The target is an autotransporter outer membrane beta-barrel domain-containing protein from Shewanella, possibly just one domain of it.

Target sequence: MALLIPSITLSSGLELTNALAVVSDLNVSNNVSTSERLDVVSSPGDGDAVNEHYQIVTTSHGGKNASFMVSVFMNEQAFNDGKPPIEQLKEGRSTKVFSVNLLADEYKELEARTAAYSHLVKQTGFIDSVSIETLSV

Starting nanobody, numbered sequentially along the chain: QVQLQESGGGLVQAGGSLRLSCAASGSTISDYHNTWYRQAPGKQREWVATMFLSGSTHYASSVEGRFTLSRDNAKNTVYLQMNSLKPEDTAVYYCNLNHLPEHYWGQGTQVTVSS

The predicted pose of the binder on its target:
């Protein structure tokens, strides 16, 4: 999977048409913990009364996140031919690191790579991009 | 439920032409990027052409100048016009609609180009 971008201007001022953006250096951190306990919970009863009963209470804490960088290739053919990327996207002089909360409702049913691309297409400069399948996935 | 139905495949001699159709139901085709892929036996699926939401079209170098995408919004259908066909164009052609995270695939249509 990659993004086909009709037009992009790189930080160097280089303009590309039909560039290919690839999510690189994808790291997933999963620190979610789940616990269950038998607990007494309250529910509304008759009038002002409350009912108490036992149930299994499940709690979860921690986070699940992905971080990634983006490598830009001259075009789809250059990527398939194994040529190196033109550059990794920068923020100022540093490589830009993107992050995504994999527990967000829009991402929690997605594989991490798909969530990364779904996040990326919302970013400035990528709105007119489209995901394509590439020979190297 | 979004469904894609490809049609227009078949057997054609080299130098001939075919027009593939991809009819969508359950969605409006202009709300998605449309991409065609092809897969020859024993090979990986390869990108052929894409029509962006804007209507701009882009082609793999192997088909540029021979293949043309078009769209008919009234029929909710995308077309791939394939001219000057070569034996190496022989493959199953797949229609795809995507607007991440949504992806939809057709079942494919066979194109066979004889020498």

All structures and outcomes here come from computation, and none from experiment.

Q: With phenylalanine in place of the binder's Pro101, how does binding compare with the starting design?

A: It is predicted to be far weaker. Pro101, in CDR3, rests against the target's Leu110, while the variant finds no reliable docking position. The large ring may not fit here, so the starting design remains the template, the design to beat.

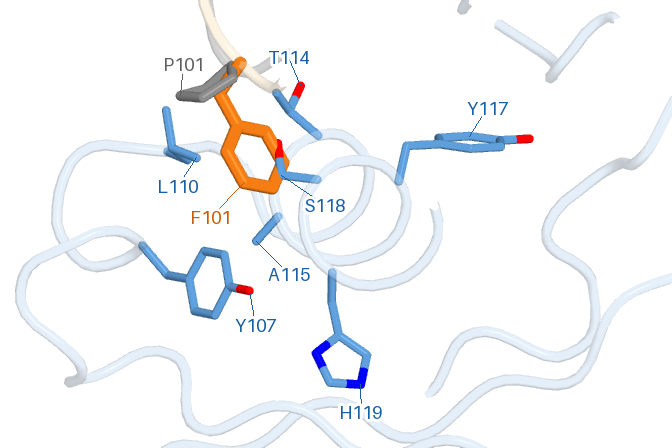
Phenylalanine in place of Pro101, overlaid on the template's pose near target Leu110 and Ser118, with the old side chain gray, the new orange and target residues blue. Here and below, any dashes link polar atoms that lie close in one sampled model; the text counts only contacts that most of the models share.

Q: How does tyrosine in place of the binder's His58 change affinity?

A: It probably raises it. In CDR2, histidine touches the target's Pro6 and hydrogen-bonds to Asn18. Tyrosine gives up that bond and Pro6, but lies against both Leu4 and Asn18. Covering the hydrophobic Leu4 seems worth more, even though the binder's Phe52 also loses touch with target Asp128 and Ser129. Tyr58 joins the template.

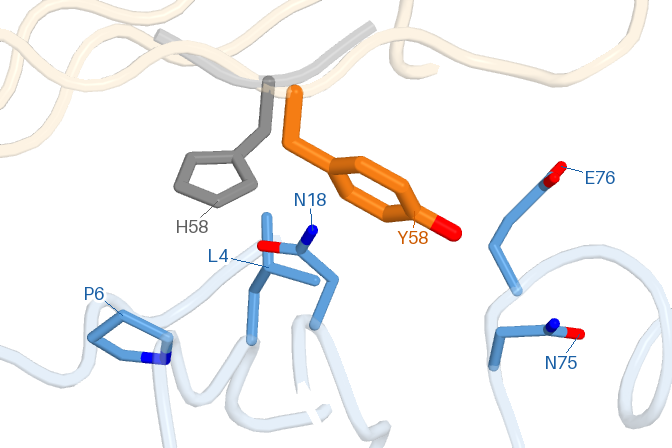
Tyrosine in place of His58, with target Leu4, Pro6 and Asn18.

Q: Is binding better with phenylalanine in place of the binder's Leu100 and glutamate in place of Pro101?

A: No, it is predicted to be much worse, and no convincing complex forms. In the template, Leu100 meets the target's Tyr117, Ser118 and Ser131, while Pro101 only grazes Leu110 and Ser118. A charge beside Leu110 could be costly, but the two substitutions cannot be judged separately. Neither is kept.

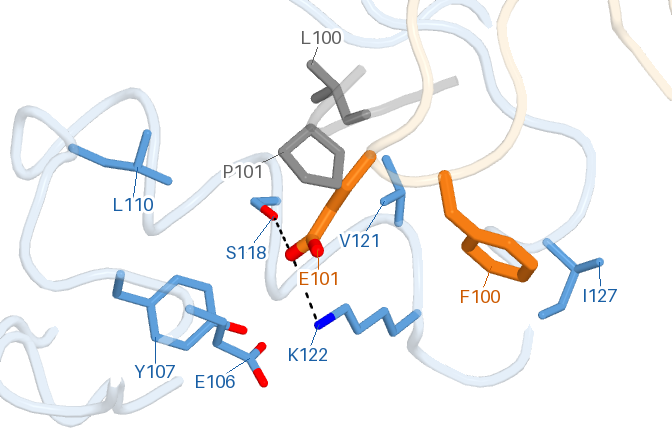
Phenylalanine in place of Leu100 and glutamate in place of Pro101, with target Leu110, Ser118 and Val121.

Q: Is the binder better, worse or the same with serine in place of Thr50 and tryptophan in place of Tyr58?

A: Far worse, by prediction, with no dependable binding mode. Both original CDR2 residues touch the target's Leu4, and Tyr58 also reaches Asn18. Serine removes a methyl group and tryptophan adds bulk, so either could upset that fit. The template stands.

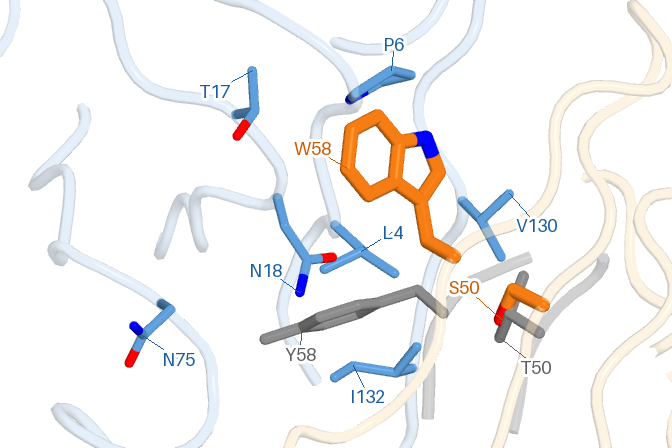
Serine in place of Thr50 and tryptophan in place of Tyr58, with target Leu4, Asn18 and Val130.

Q: Does glutamate in place of the binder's Phe52 weaken the interaction?

A: Yes, the predicted interaction weakens sharply, and the docking becomes uncertain. This CDR2 ring covers the target's Leu4, Pro6 and Val130. A carboxylate is probably a poor match for that greasy patch, especially with the target's acidic Asp128 nearby. Phe52 stays.

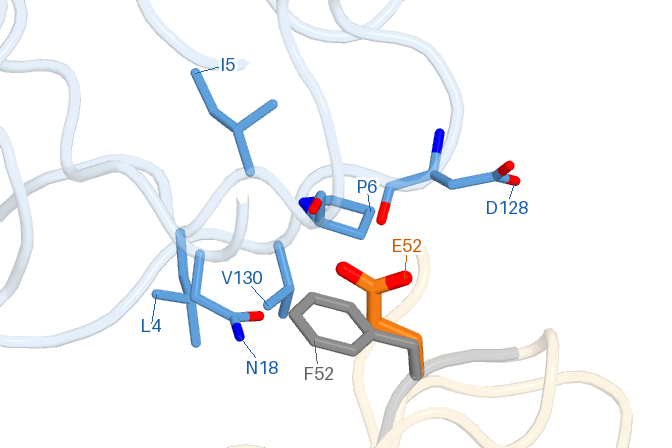
Glutamate in place of Phe52, overlaid on the template's pose beside target Leu4, Pro6, Asp128 and Val130.

Q: How does the variant with valine in place of the binder's Pro101 compare with the template?

A: It is expected to bind about equally well. Valine turns proline's glancing touch on the target's Ser118 into a steady contact. The binder's Thr50 also gains target Val130, and Leu100 trades Tyr117 for Ile127, but Asn98 loses Val130 and its hydrogen bond to Ser131. These shifts appear to cancel, suggesting that a compact side chain is enough at position 101. Proline is retained.

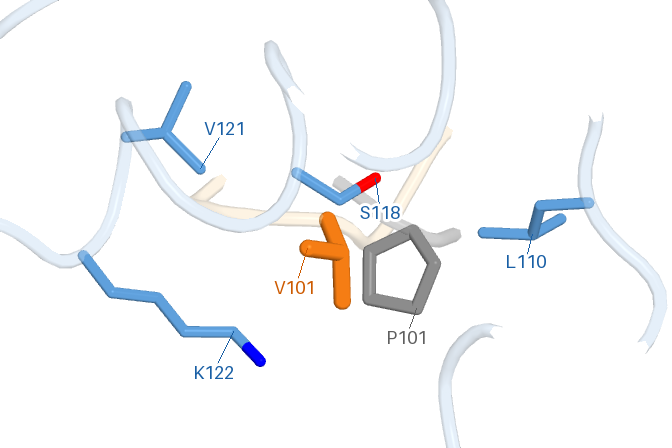
Valine in place of Pro101, with target Leu110 and Ser118.

Q: What does isoleucine in place of the binder's Phe52 do to affinity?

A: It probably lowers it greatly. Isoleucine touches the target's Val130 and Asp128 but misses Leu4 and Pro6, which the ring reaches. The binder's His33 loses its hydrogen bond to the backbone of target Ser129, and Asn98 loses Val130. New contacts from the binder's Gln44, Thr50 and Tyr58 do not make up for this, so hydrophobicity alone seems insufficient. The substitution is dropped.

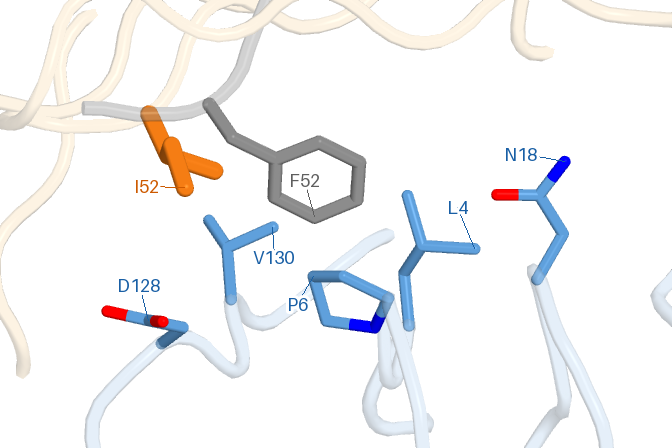
Isoleucine in place of Phe52, with target Leu4, Pro6, Asp128 and Val130.

Q: Is binding better with valine in place of the binder's Phe52?

A: No, the prediction is far worse, and the variant has no well-defined pose. Valine is smaller still than isoleucine and presumably cannot span the target's Leu4, Pro6 and Val130. The template keeps its ring.

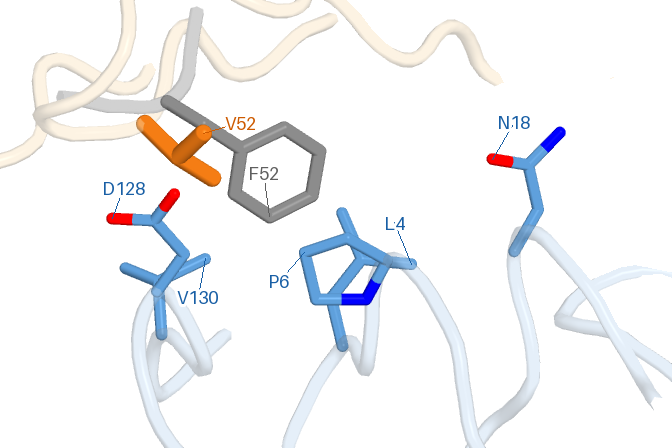
Valine in place of Phe52, with target Leu4, Pro6 and Val130.

Q: Is lysine in place of the binder's Ser54 better, worse or the same?

A: Better, in the model. Serine at this CDR2 position makes no lasting contact. Lysine lies against the target's Asp128 and forms a salt bridge with it. Its length and positive charge seem well suited to this acidic loop residue, and Lys54 is carried forward.

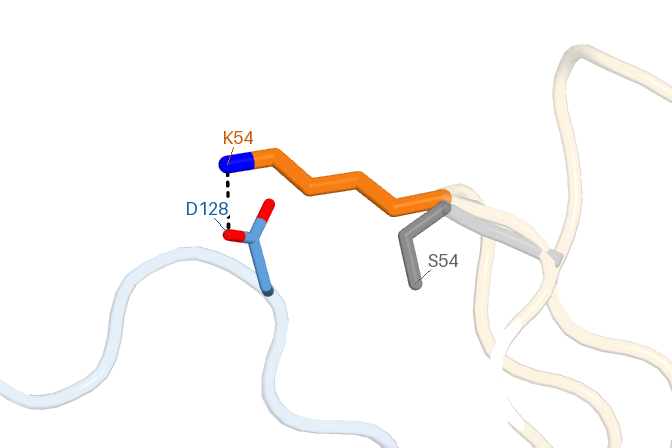
Lysine in place of Ser54, with target Asp128.

Q: Does glutamine in place of the binder's His103 weaken the interaction?

A: No, the interaction is predicted to tighten. Neither side chain at this CDR3 position touches the target consistently, so the contacts do not explain the gain. Gln103 enters the template.

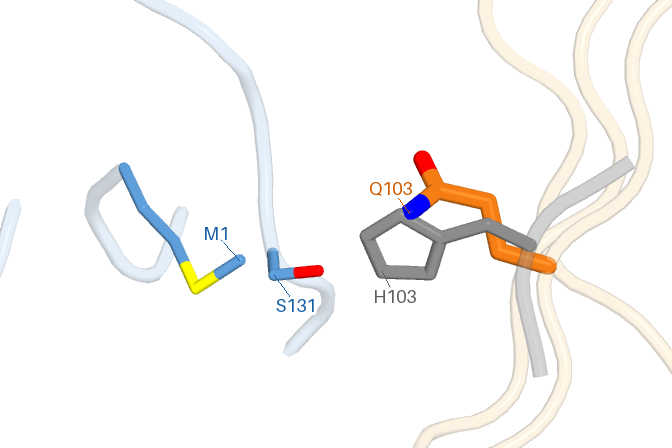
Glutamine in place of His103, with target Met1 and Ser131.

Q: How does the variant with glycine in place of the binder's Thr50 bind, relative to the template?

A: More weakly, according to the prediction. Threonine leans on the target's Leu4, and glycine has no side chain to do so. The binder's Trp47 also loses Leu4, though it gains a hydrogen bond to Glu76, and Tyr58 exchanges target Asn18 for Val130. Thr50 seems to help hold the packing around Leu4 together, and it stays.

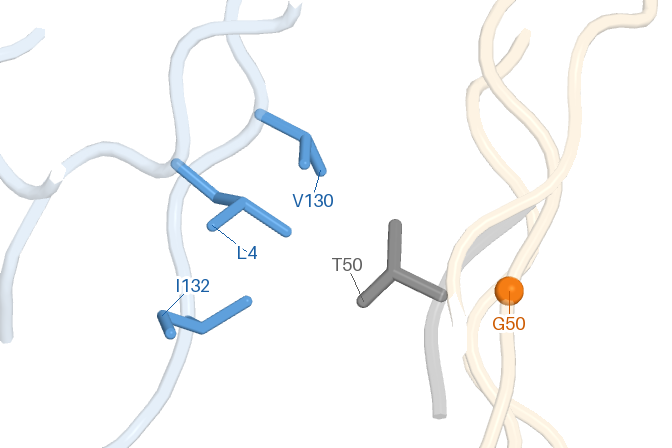
Glycine in place of Thr50, with target Leu4, Val130 and Ile132.

Q: How does histidine in place of the binder's Tyr58 affect affinity?

A: It probably lowers it. This time histidine touches the target's Leu4 and Asn18, just as tyrosine does, and adds a hydrogen bond to Asn18. Simply reaching Leu4 therefore cannot explain tyrosine's advantage, though its larger ring may cover the surface better. Tyr58 remains.

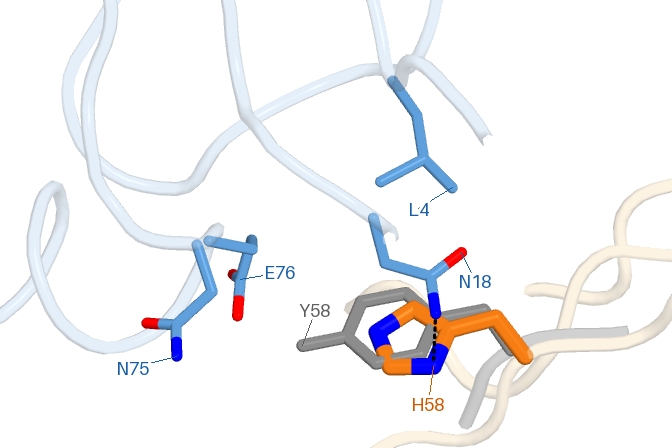
Histidine in place of Tyr58, with target Leu4 and Asn18.

Q: Is binding better with valine in place of the binder's His33?

A: No, it is computed to be much worse, with no trustworthy docking. His33, in CDR1, hydrogen-bonds to the backbone of the target's Ser129 and rests on Val130. Valine's side chain cannot make that bond and has less reach, which may remove an anchor. The template is unchanged.

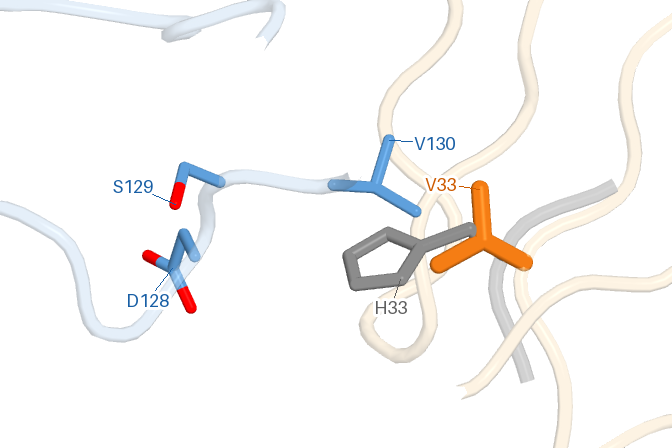
Valine in place of His33, with target Ser129 and Val130.

Q: With Lys54 and Gln103 now in the binder, is valine in place of Phe52 better, worse or the same?

A: Far worse again, by prediction. This time there is a pose to inspect: valine keeps the target's Val130 but loses Leu4 and Pro6. The binder's Thr50 picks up Val130 and Tyr58 picks up Pro6, while Asn98 loses Val130. Neighbors apparently cannot stand in for the ring, so Phe52 is kept.

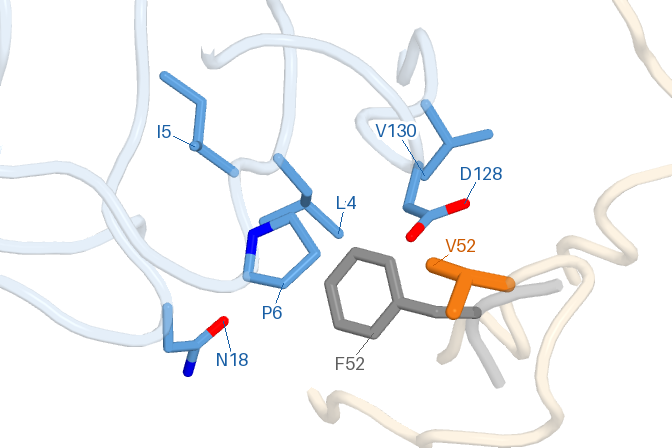
Valine in place of Phe52, with target Leu4, Pro6 and Val130.

Q: Do leucine in place of the binder's Thr35 and phenylalanine in place of Leu100 weaken the interaction?

A: No, the modelled interaction tightens. In CDR1, Thr35 only brushes the target's Ile132, whereas leucine sits firmly on Val130. Phe100 keeps the old contacts with target Tyr117, Ser118 and Ser131 and adds Met1 and Val121. The binder's Gln44 and Ser61 also settle against target Leu135 and Gln77, respectively.

Both new side chains plausibly bury more hydrophobic surface, though neither can be credited alone. Phe100 is evidently acceptable here, which casts suspicion on Glu101 in the earlier pairing. Both substitutions join the template.

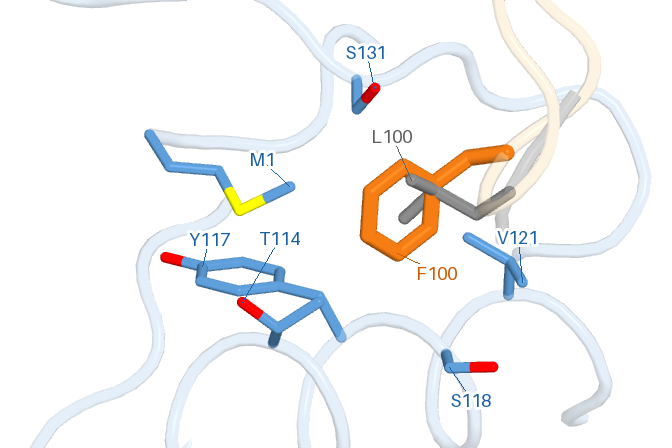
Phenylalanine in place of Leu100, with target Met1, Tyr117, Ser118, Val121 and Ser131.

Q: How does the variant with phenylalanine in place of the binder's Leu35 compare with the template?

A: It is predicted to bind far more weakly. The binder docks differently, with Phe35 against the target's Leu110 instead of Val130. The ring is probably too large for the space that leucine fills, and Leu35 stays.

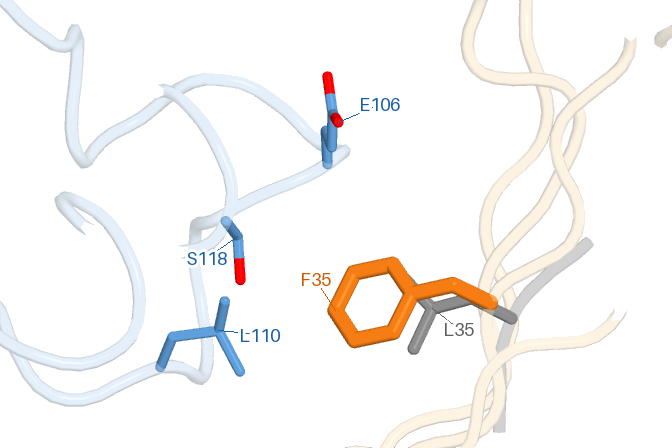
Phenylalanine in place of Leu35, with the template overlaid on the variant's pose near target Glu106, Leu110 and Ser118.

The best design overall carries Leu35, Lys54, Tyr58, Phe100 and Gln103. It is predicted to bind far better than the starting nanobody, and its interface is modelled with confidence.

Final sequence: QVQLQESGGGLVQAGGSLRLSCAASGSTISDYHNLWYRQAPGKQREWVATMFLKGSTYYASSVEGRFTLSRDNAKNTVYLQMNSLKPEDTAVYYCNLNHFPEQYWGQGTQVTVSS

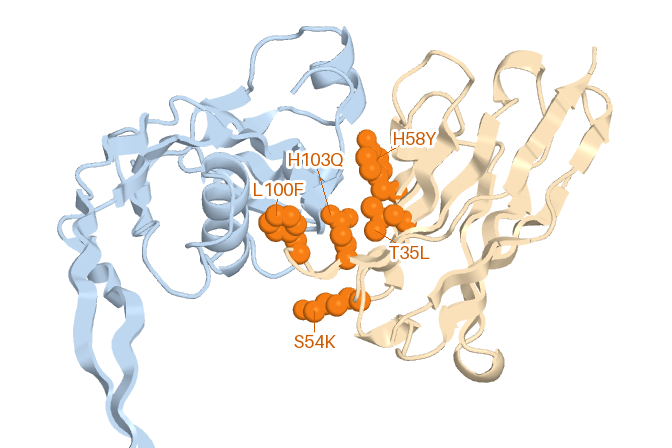
The final complex, with the target pale blue, the binder pale orange and side chains that differ from the start as orange spheres.

The predictions favor a binder that closely covers the target's hydrophobic Leu4, Pro6 and Val130. That means a phenylalanine ring at binder position 52, flanked by threonine at 50 and tyrosine at 58. Leucine at 35 on Val130, paired with phenylalanine at 100 against the target helix bearing Tyr117, Ser118 and Val121, extends the packing.

On the polar side, they favor histidine at 33 for the target's Ser129 backbone and lysine at 54 for Asp128. Glutamine is preferred to histidine at 103, for reasons unclear. Other binder residues contribute contacts but go untested: Tyr37, Arg45 and Trp105 gather around target Glu133, with Arg45 forming a salt bridge, Trp47 touches Leu4, Glu76 and Ile132, and Asn98 hydrogen-bonds to Ser131.

The predictions argue against acidic or small branched side chains at binder position 52, glycine at 50, valine at 33, and phenylalanine at 35 or 101, where leucine and a compact proline or valine, respectively, fit better.